# Substitutions in a nanobody against a KTSC domain-containing protein

The target, a KTSC domain-containing protein from Pseudomonadota: MERKIVRRGGIRSAGYDRNSRELEIELDSGAIVRHSGVGEEIARRFLTSAAPASFYKDNIEEEYPARRVR

The starting nanobody: QVQLAETGGGLVQPGGARTLSCAASESTLSFMDVGWYRQAPGKPRELVAEIKVDGSTSYGDSLKGRFTISRDNAANTVNLQMNNLAPEDTALYYCNALDEGIPFIAGYWGQGTQVTVSS

A model of the two together, with the target as the first chain:
Amino acid sequence: MERKIVRRGGIRSAGYDRNSRELEIELDSGAIVRHSGVGEEIARRFLTSAAPASFYKDNIEEEYPARRVR
Amino acid sequence: QVQLAETGGGLVQPGGARTLSCAASESTLSFMDVGWYRQAPGKPRELVAEIKVDGSTSYGDSLKGRFTISRDNAANTVNLQMNNLAPEDTALYYCNALDEGIPFIAGYWGQGTQVTVSS
Repeated sequence: MERKIVRRGGIRSAGYDRNSRELEIELDSGAIVRHSGVGEEIARRFLTSAAPASFYKDNIEEEYPARRVR
Repeated sequence: QVQLAETGGGLVQPGGARTLSCAASESTLSFMDVGWYRQAPGKPRELVAEIKVDGSTSYGDSLKGRFTISRDNAANTVNLQMNNLAPEDTALYYCNALDEGIPFIAGYWGQGTQVTVSS
């Protein structure tokens, strides 16, 4: 599974809970990933990004602990 | 699941006009800030127009006077009217929506619709 995660760059939606500081990402594939410890400022920049897939790869994917939810 | 869909793209002759529509499934855009963006080959993505919940609008600097963003709450769409199109307007056009609440903030992005202005 891990070696065949082929992202065509699509993020369909994302949600941020400012109380728990968790950012949840829904990919075009339907997969859902949740990141912990995400600050509100960076979450806002991501959620308003013109280029969410690039922003995610550059700023979030490797910087915050993640788990797959679905 | 909320999904955004763009329609209205296609091939346009120089000087022509197009209206793009951003529609949402399973949610109401009237409660969201909605923006239209574009990316041309080899260029960075740029803001075209934004309409906020309160109805205020803003536009990219190079697009003054030619593009108009508007809401159609009855149709649950946010539309981009584009006039006097030129080859430099060729790009993938896509919308996003921001649902800002407490404690949750949610963002949604469409896959885009291609507008091509031929010579």

The site spans a target strand from Arg12 to Asp17, the adjoining Arg18 and Asn19, and a helix bearing Arg44, Phe46, Leu47 and Thr48, followed by Ser49, Ala50 and Pro52. The nanobody meets it with CDR3, its third hypervariable loop, and nearby framework residues. Numbering runs sequentially along each chain and follows no antibody scheme.

All structures and outcomes here are computed, and none has been measured in a laboratory. Each round changes the best design so far and is compared with it.

## Round 1: G107Y

Does G107Y strengthen or weaken the complex with the target?

Prediction: It weakens it greatly. Gly107 in CDR3 forms a backbone hydrogen bond with the target's Ala14, but with tyrosine the model cannot place the nanobody reliably. The rigid ring may be too bulky for this spot. Glycine stays.

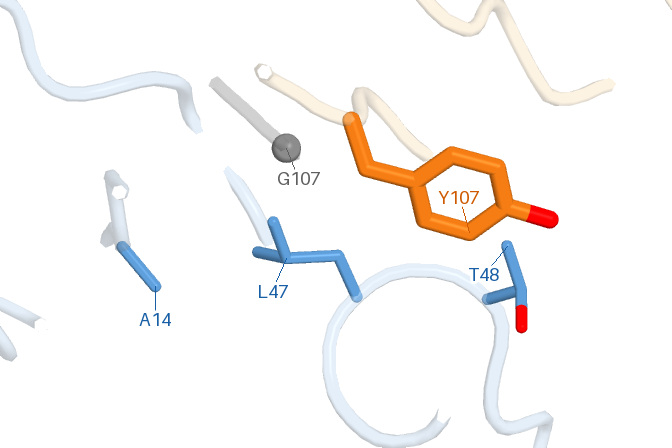
G107Y near target Ala14, Leu47 and Thr48, with the old side chain gray, the new one orange and target residues blue. These views use one predicted model apiece and draw its polar contacts as dashes; a bond that most other predictions lack is treated as absent in the text.

## Round 2: I105D

Does I105D do anything to binding at all?

Prediction: Yes, it weakens it severely. Ile105 in CDR3 pairs its backbone with the target's Tyr16 and rests against Arg18 and Leu47. Aspartate leaves no dependable bound arrangement, probably because a short, charged group is costly to bury beside leucine. Isoleucine stays.

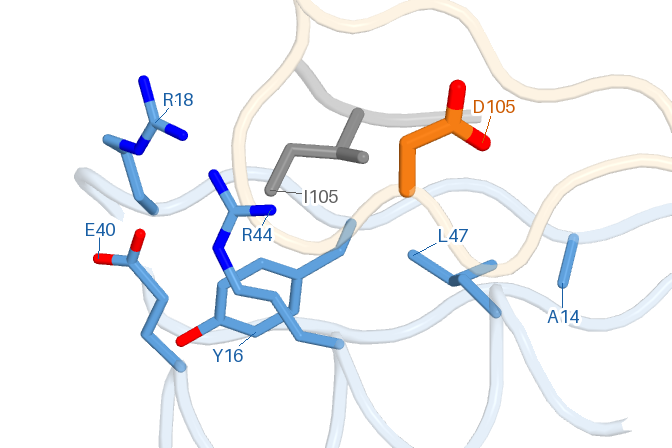
I105D laid onto the earlier design's pose, near target Tyr16, Arg18, Arg44 and Leu47.

## Round 3: P103R

How would you characterise the impact of P103R on the bound state?

Prediction: The bound state is stabilised. Pro103 in CDR3 touches the target's Asn19 and hydrogen-bonds backbone to backbone with Arg18. Arginine does the same, and also lies against the target's Asp17, forming a salt bridge that probably explains part of the gain.

Nearby, the target's Arg18 gains a salt bridge with nanobody Glu100 and a hydrogen bond with the backbone of Ile102. P103R is carried forward.

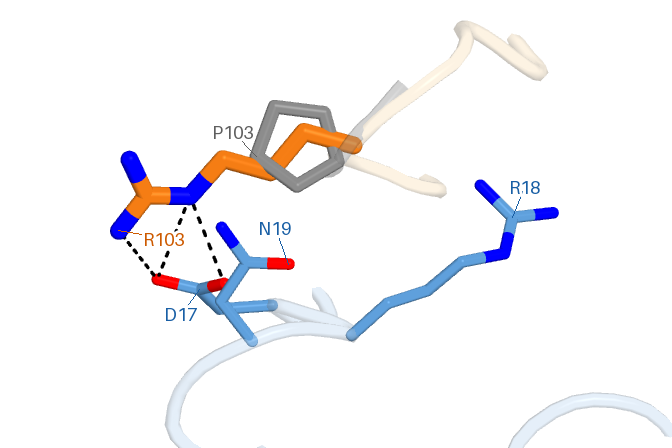
P103R beside target Asp17, Arg18 and Asn19.

## Round 4: N96H

In the computational model, does N96H tighten or loosen the complex with the target?

Prediction: It tightens the complex considerably. Asn96, at the base of CDR3, only grazes the target's Leu47. Histidine hydrogen-bonds to that residue's backbone, so its polar ring seems to have the reach that asparagine lacks.

The framework contacts shift too: Trp109 gains the target's Ala50 while leaving Ile11 and Ser13, and Tyr94 loses its hydrogen bond to the Ala50 backbone. N96H is carried forward.

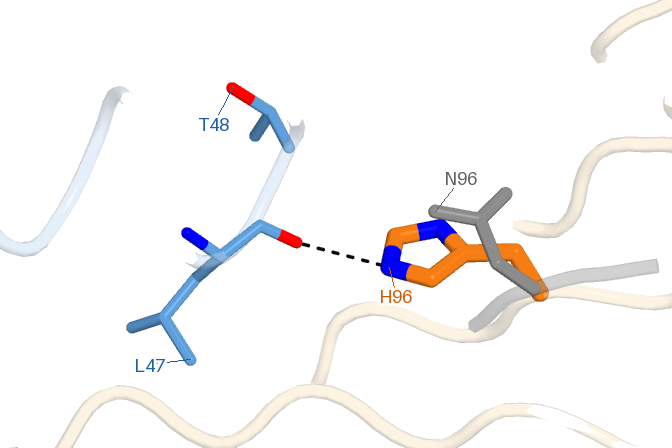
N96H beside target Leu47 and Thr48.

## Round 5: Y108Q

What's the verdict on Y108Q?

Prediction: Unfavourable, with weaker binding. Tyr108 in CDR3 lies against the target's Ser13, whereas glutamine only brushes Ser13 and Arg12. A broad ring probably covers this part of the strand better than a slim amide.

Elsewhere, nanobody Gln1 loses a hydrogen bond to the target's Glu26, and Trp109 leaves Ala50. Gains, including the return of Tyr94's bond to Ala50, do not appear to compensate. Tyrosine stays.

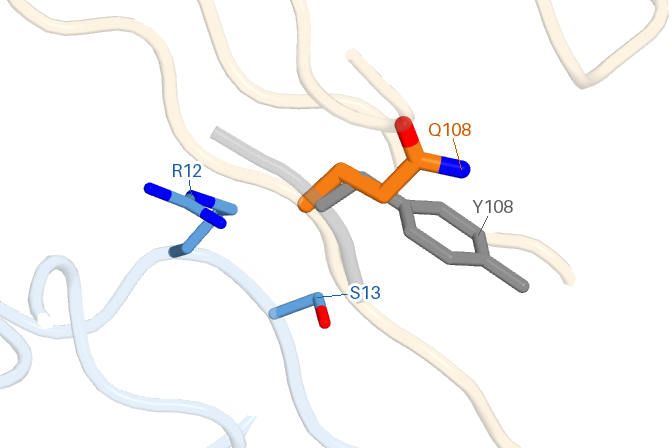
Y108Q beside target Arg12 and Ser13.

## Round 6: I105Q

Does I105Q strengthen or weaken the complex?

Prediction: It weakens it. Glutamine keeps isoleucine's backbone bond to the target's Tyr16 and its contacts with Arg18 and Leu47, though nanobody Glu100 loses its salt bridge to Arg18. Together with the aspartate result, this suggests that polar groups suit the position poorly even when they fit. Isoleucine stays.

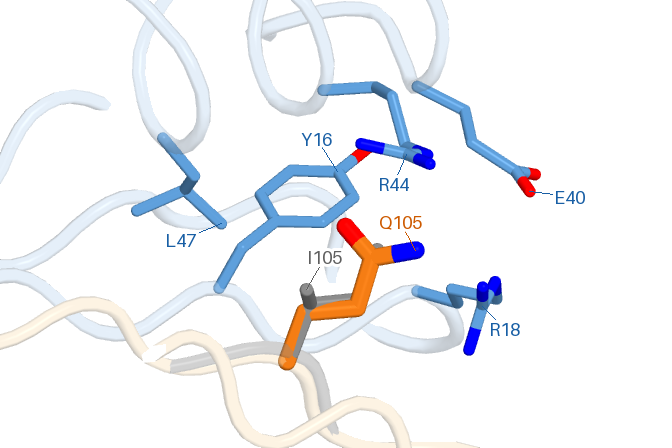
I105Q near target Tyr16, Arg18, Arg44 and Leu47.

## Round 7: I102P

Does I102P do anything to binding?

Prediction: Not really, it's neutral. Ile102 in CDR3 hydrogen-bonds to the target's Arg18 through its backbone, and so does proline. Since proline has no backbone NH, the bond presumably uses the carbonyl oxygen, which every residue offers. Isoleucine is retained.

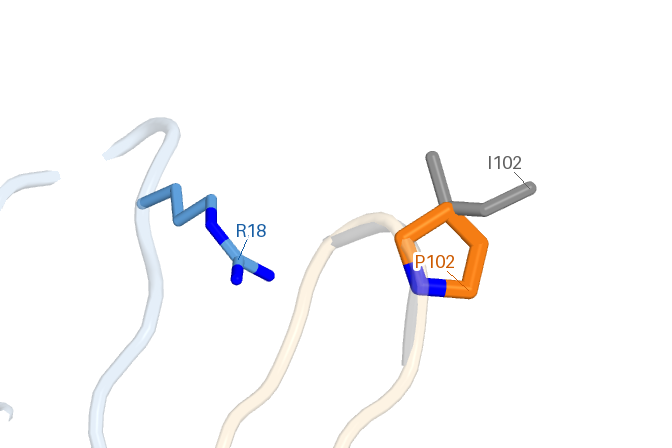
I102P beside target Arg18.

## Round 8: H96F

How does H96F affect the bound state?

Prediction: The bound state is destabilised. Phenylalanine's ring cannot supply histidine's hydrogen bond to the target's Leu47 backbone, and it finds no lasting contact of its own. Nanobody Leu98 also leaves the target's Thr48, and Trp109 leaves Ala50. Histidine's advantage thus seems to need a well-placed polar atom, and it stays.

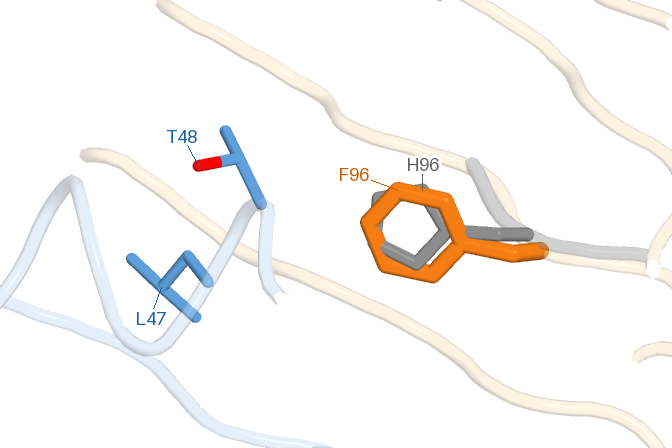
H96F near target Leu47 and Thr48.

## Round 9: G107M

In the model, does G107M tighten or loosen the complex?

Prediction: It tightens the complex. Methionine preserves glycine's backbone bond with the target's Ala14 and adds side-chain packing against Ala14, Phe46 and Leu47. Its flexible, unbranched chain can probably settle into a hydrophobic space between strand and helix that glycine leaves empty and tyrosine cannot fit. G107M is carried forward.

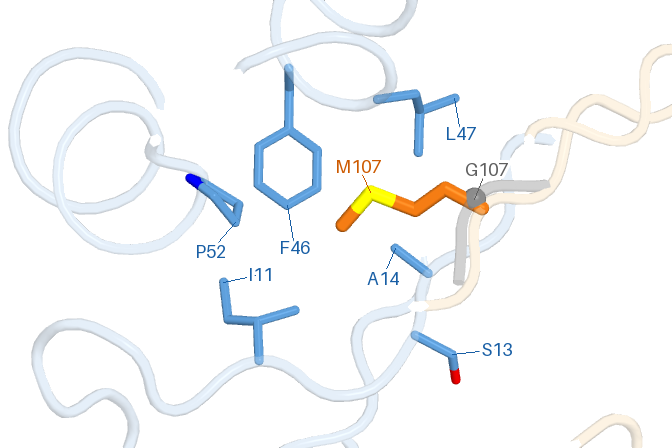
G107M among target Ala14, Phe46 and Leu47.

## Round 10: I105M

What's the verdict on I105M?

Prediction: Neutral. Binding is essentially unchanged. Methionine keeps isoleucine's backbone bond to the target's Tyr16 and its contacts with Arg18 and Leu47, adding packing on Tyr16 and Arg44. Nanobody Glu100 also no longer sits close to the like-charged target Glu40.

However, nanobody Leu98 loses Leu47 and Thr48, so gains and losses may cancel. Position 105 appears to accept either nonpolar side chain, and isoleucine is retained.

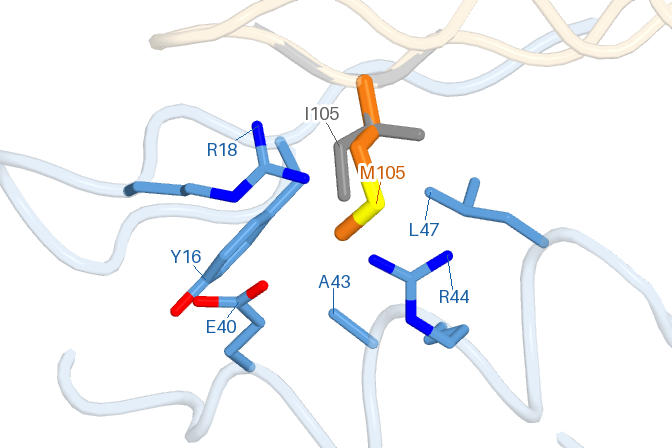
I105M near target Tyr16, Arg18, Arg44 and Leu47.

## Round 11: I102D

Does I102D strengthen or weaken the complex?

Prediction: It does neither. Aspartate makes the same backbone bond to the target's Arg18 as isoleucine. Although their charges are opposite, no salt bridge forms, perhaps because the side chain points away. Isoleucine is retained.

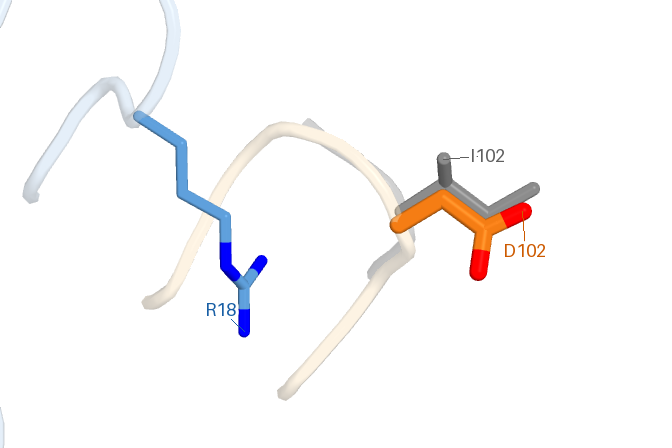
I102D beside target Arg18.

## Round 12: Y108F

Does Y108F do anything to binding at all?

Prediction: Not really. Phenylalanine rests against the target's Ser13 just as tyrosine does. Given the decline with glutamine, the ring seems to be what matters, while the hydroxyl adds little. Tyrosine is retained.

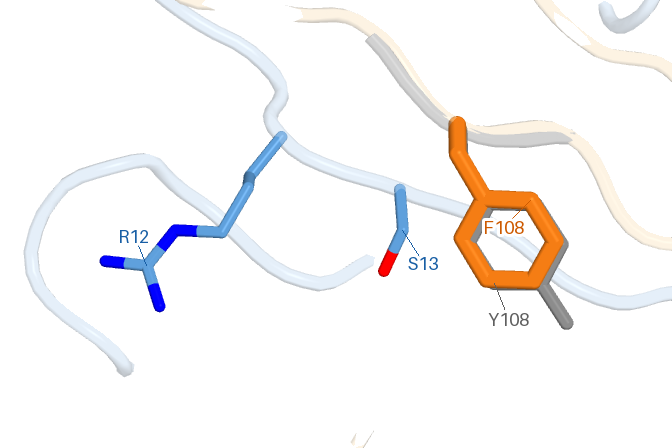
Y108F beside target Arg12 and Ser13.

## Round 13: M107I

How would you characterise the impact of M107I on the bound state?

Prediction: The bound state is strongly destabilised. Isoleucine keeps methionine's backbone bond to the target's Ala14 and still touches Ala14 and Leu47, but misses Phe46. Nanobody His96 loses its bond to Leu47, and Leu98 loses both Leu47 and Thr48, although Ile105 gains packing on Tyr16.

Branching close to the backbone may push the neighbouring nanobody residues off the helix. Being hydrophobic is apparently not enough here, and methionine stays.

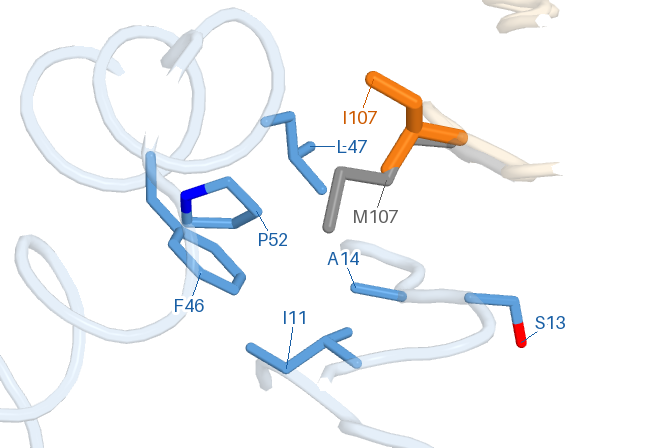
M107I among target Ala14, Phe46 and Leu47.

## Round 14: A106S

In the model, does A106S tighten or loosen the complex?

Prediction: Neither; the modelled complex is about as stable as before. Ala106 in CDR3 only skims the target's Ala14 and Gly15, as does serine. The added hydroxyl finds no partner on the target, and alanine is retained.

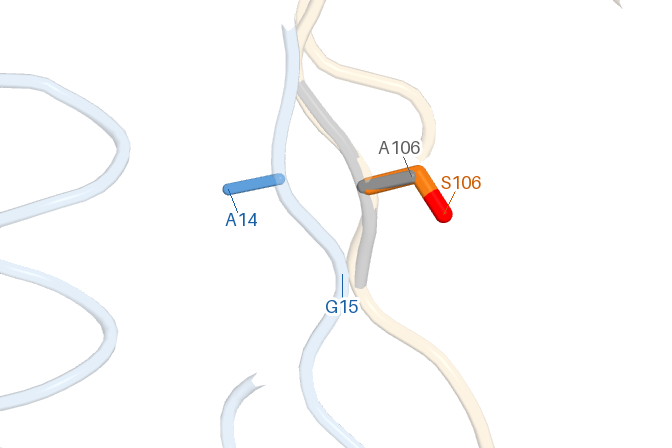
A106S near target Ala14 and Gly15.

## Round 15: L98V

What's the verdict on L98V?

Prediction: Unfavourable, as binding weakens. Leu98 in CDR3 leans on the target's Leu47 and Thr48, which the shorter valine hardly reaches. Nanobody Met107 picks up a contact with the target's Ser13, but this seemingly cannot replace the lost cover on the helix. Leucine stays.

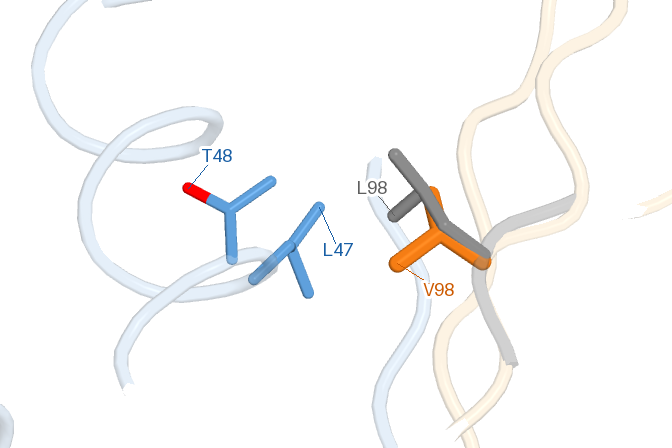
L98V beside target Leu47 and Thr48.

## Round 16: I102W

Does I102W strengthen or weaken the complex?

Prediction: It does neither. Tryptophan preserves isoleucine's backbone bond to the target's Arg18, and its large ring adds no contact. As with proline and aspartate, the side chain appears to matter little here. Isoleucine is retained.

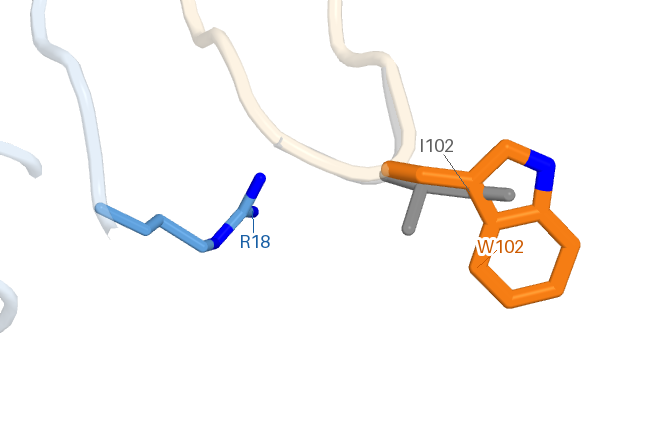
I102W beside target Arg18.

## The final design: N96H/P103R/G107M

The best design overall carries N96H/P103R/G107M. It is predicted to bind far better than the starting nanobody, and its interface is modelled with confidence.

Its sequence: QVQLAETGGGLVQPGGARTLSCAASESTLSFMDVGWYRQAPGKPRELVAEIKVDGSTSYGDSLKGRFTISRDNAANTVNLQMNNLAPEDTALYYCHALDEGIRFIAMYWGQGTQVTVSS

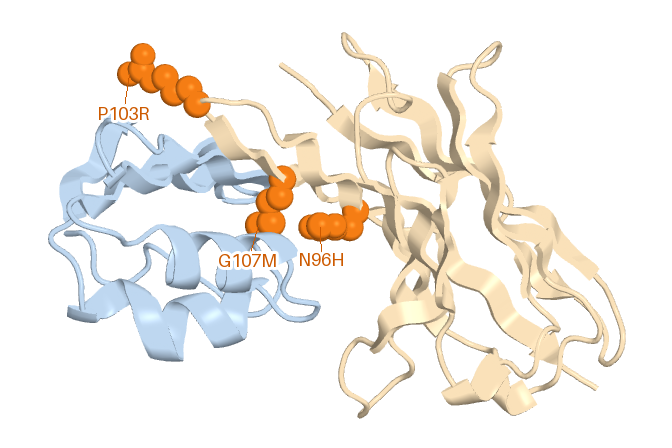
The whole final complex, with the target pale blue, the nanobody pale orange and the side chains that differ from the start as orange spheres.

## What does this target want from a binder?

The predictions favour a binder that pairs its backbone along the target's strand while covering the neighbouring helix. Nanobody Trp109, Met107, Ile105 and Arg103 make backbone hydrogen bonds with the target's Arg12, Ala14, Tyr16 and Arg18, respectively.

Around the target's Leu47, the predictions favour histidine at nanobody position 96 to bond with the backbone, leucine's reach at 98, nonpolar isoleucine or methionine at 105, and flexible methionine at 107, which also reaches Phe46. They further favour arginine at 103 opposite the target's Asp17, and an aromatic ring at 108 over Ser13. Nanobody Glu100 forms salt bridges with the target's Arg18 and Arg44, though it is never varied. Position 102 tolerates very different side chains, and 106 accepts alanine or serine.

The largest predicted penalties come from tyrosine or isoleucine at 107 and aspartate at 105. The predictions also argue against glutamine at 105 or 108, phenylalanine at 96 and valine at 98.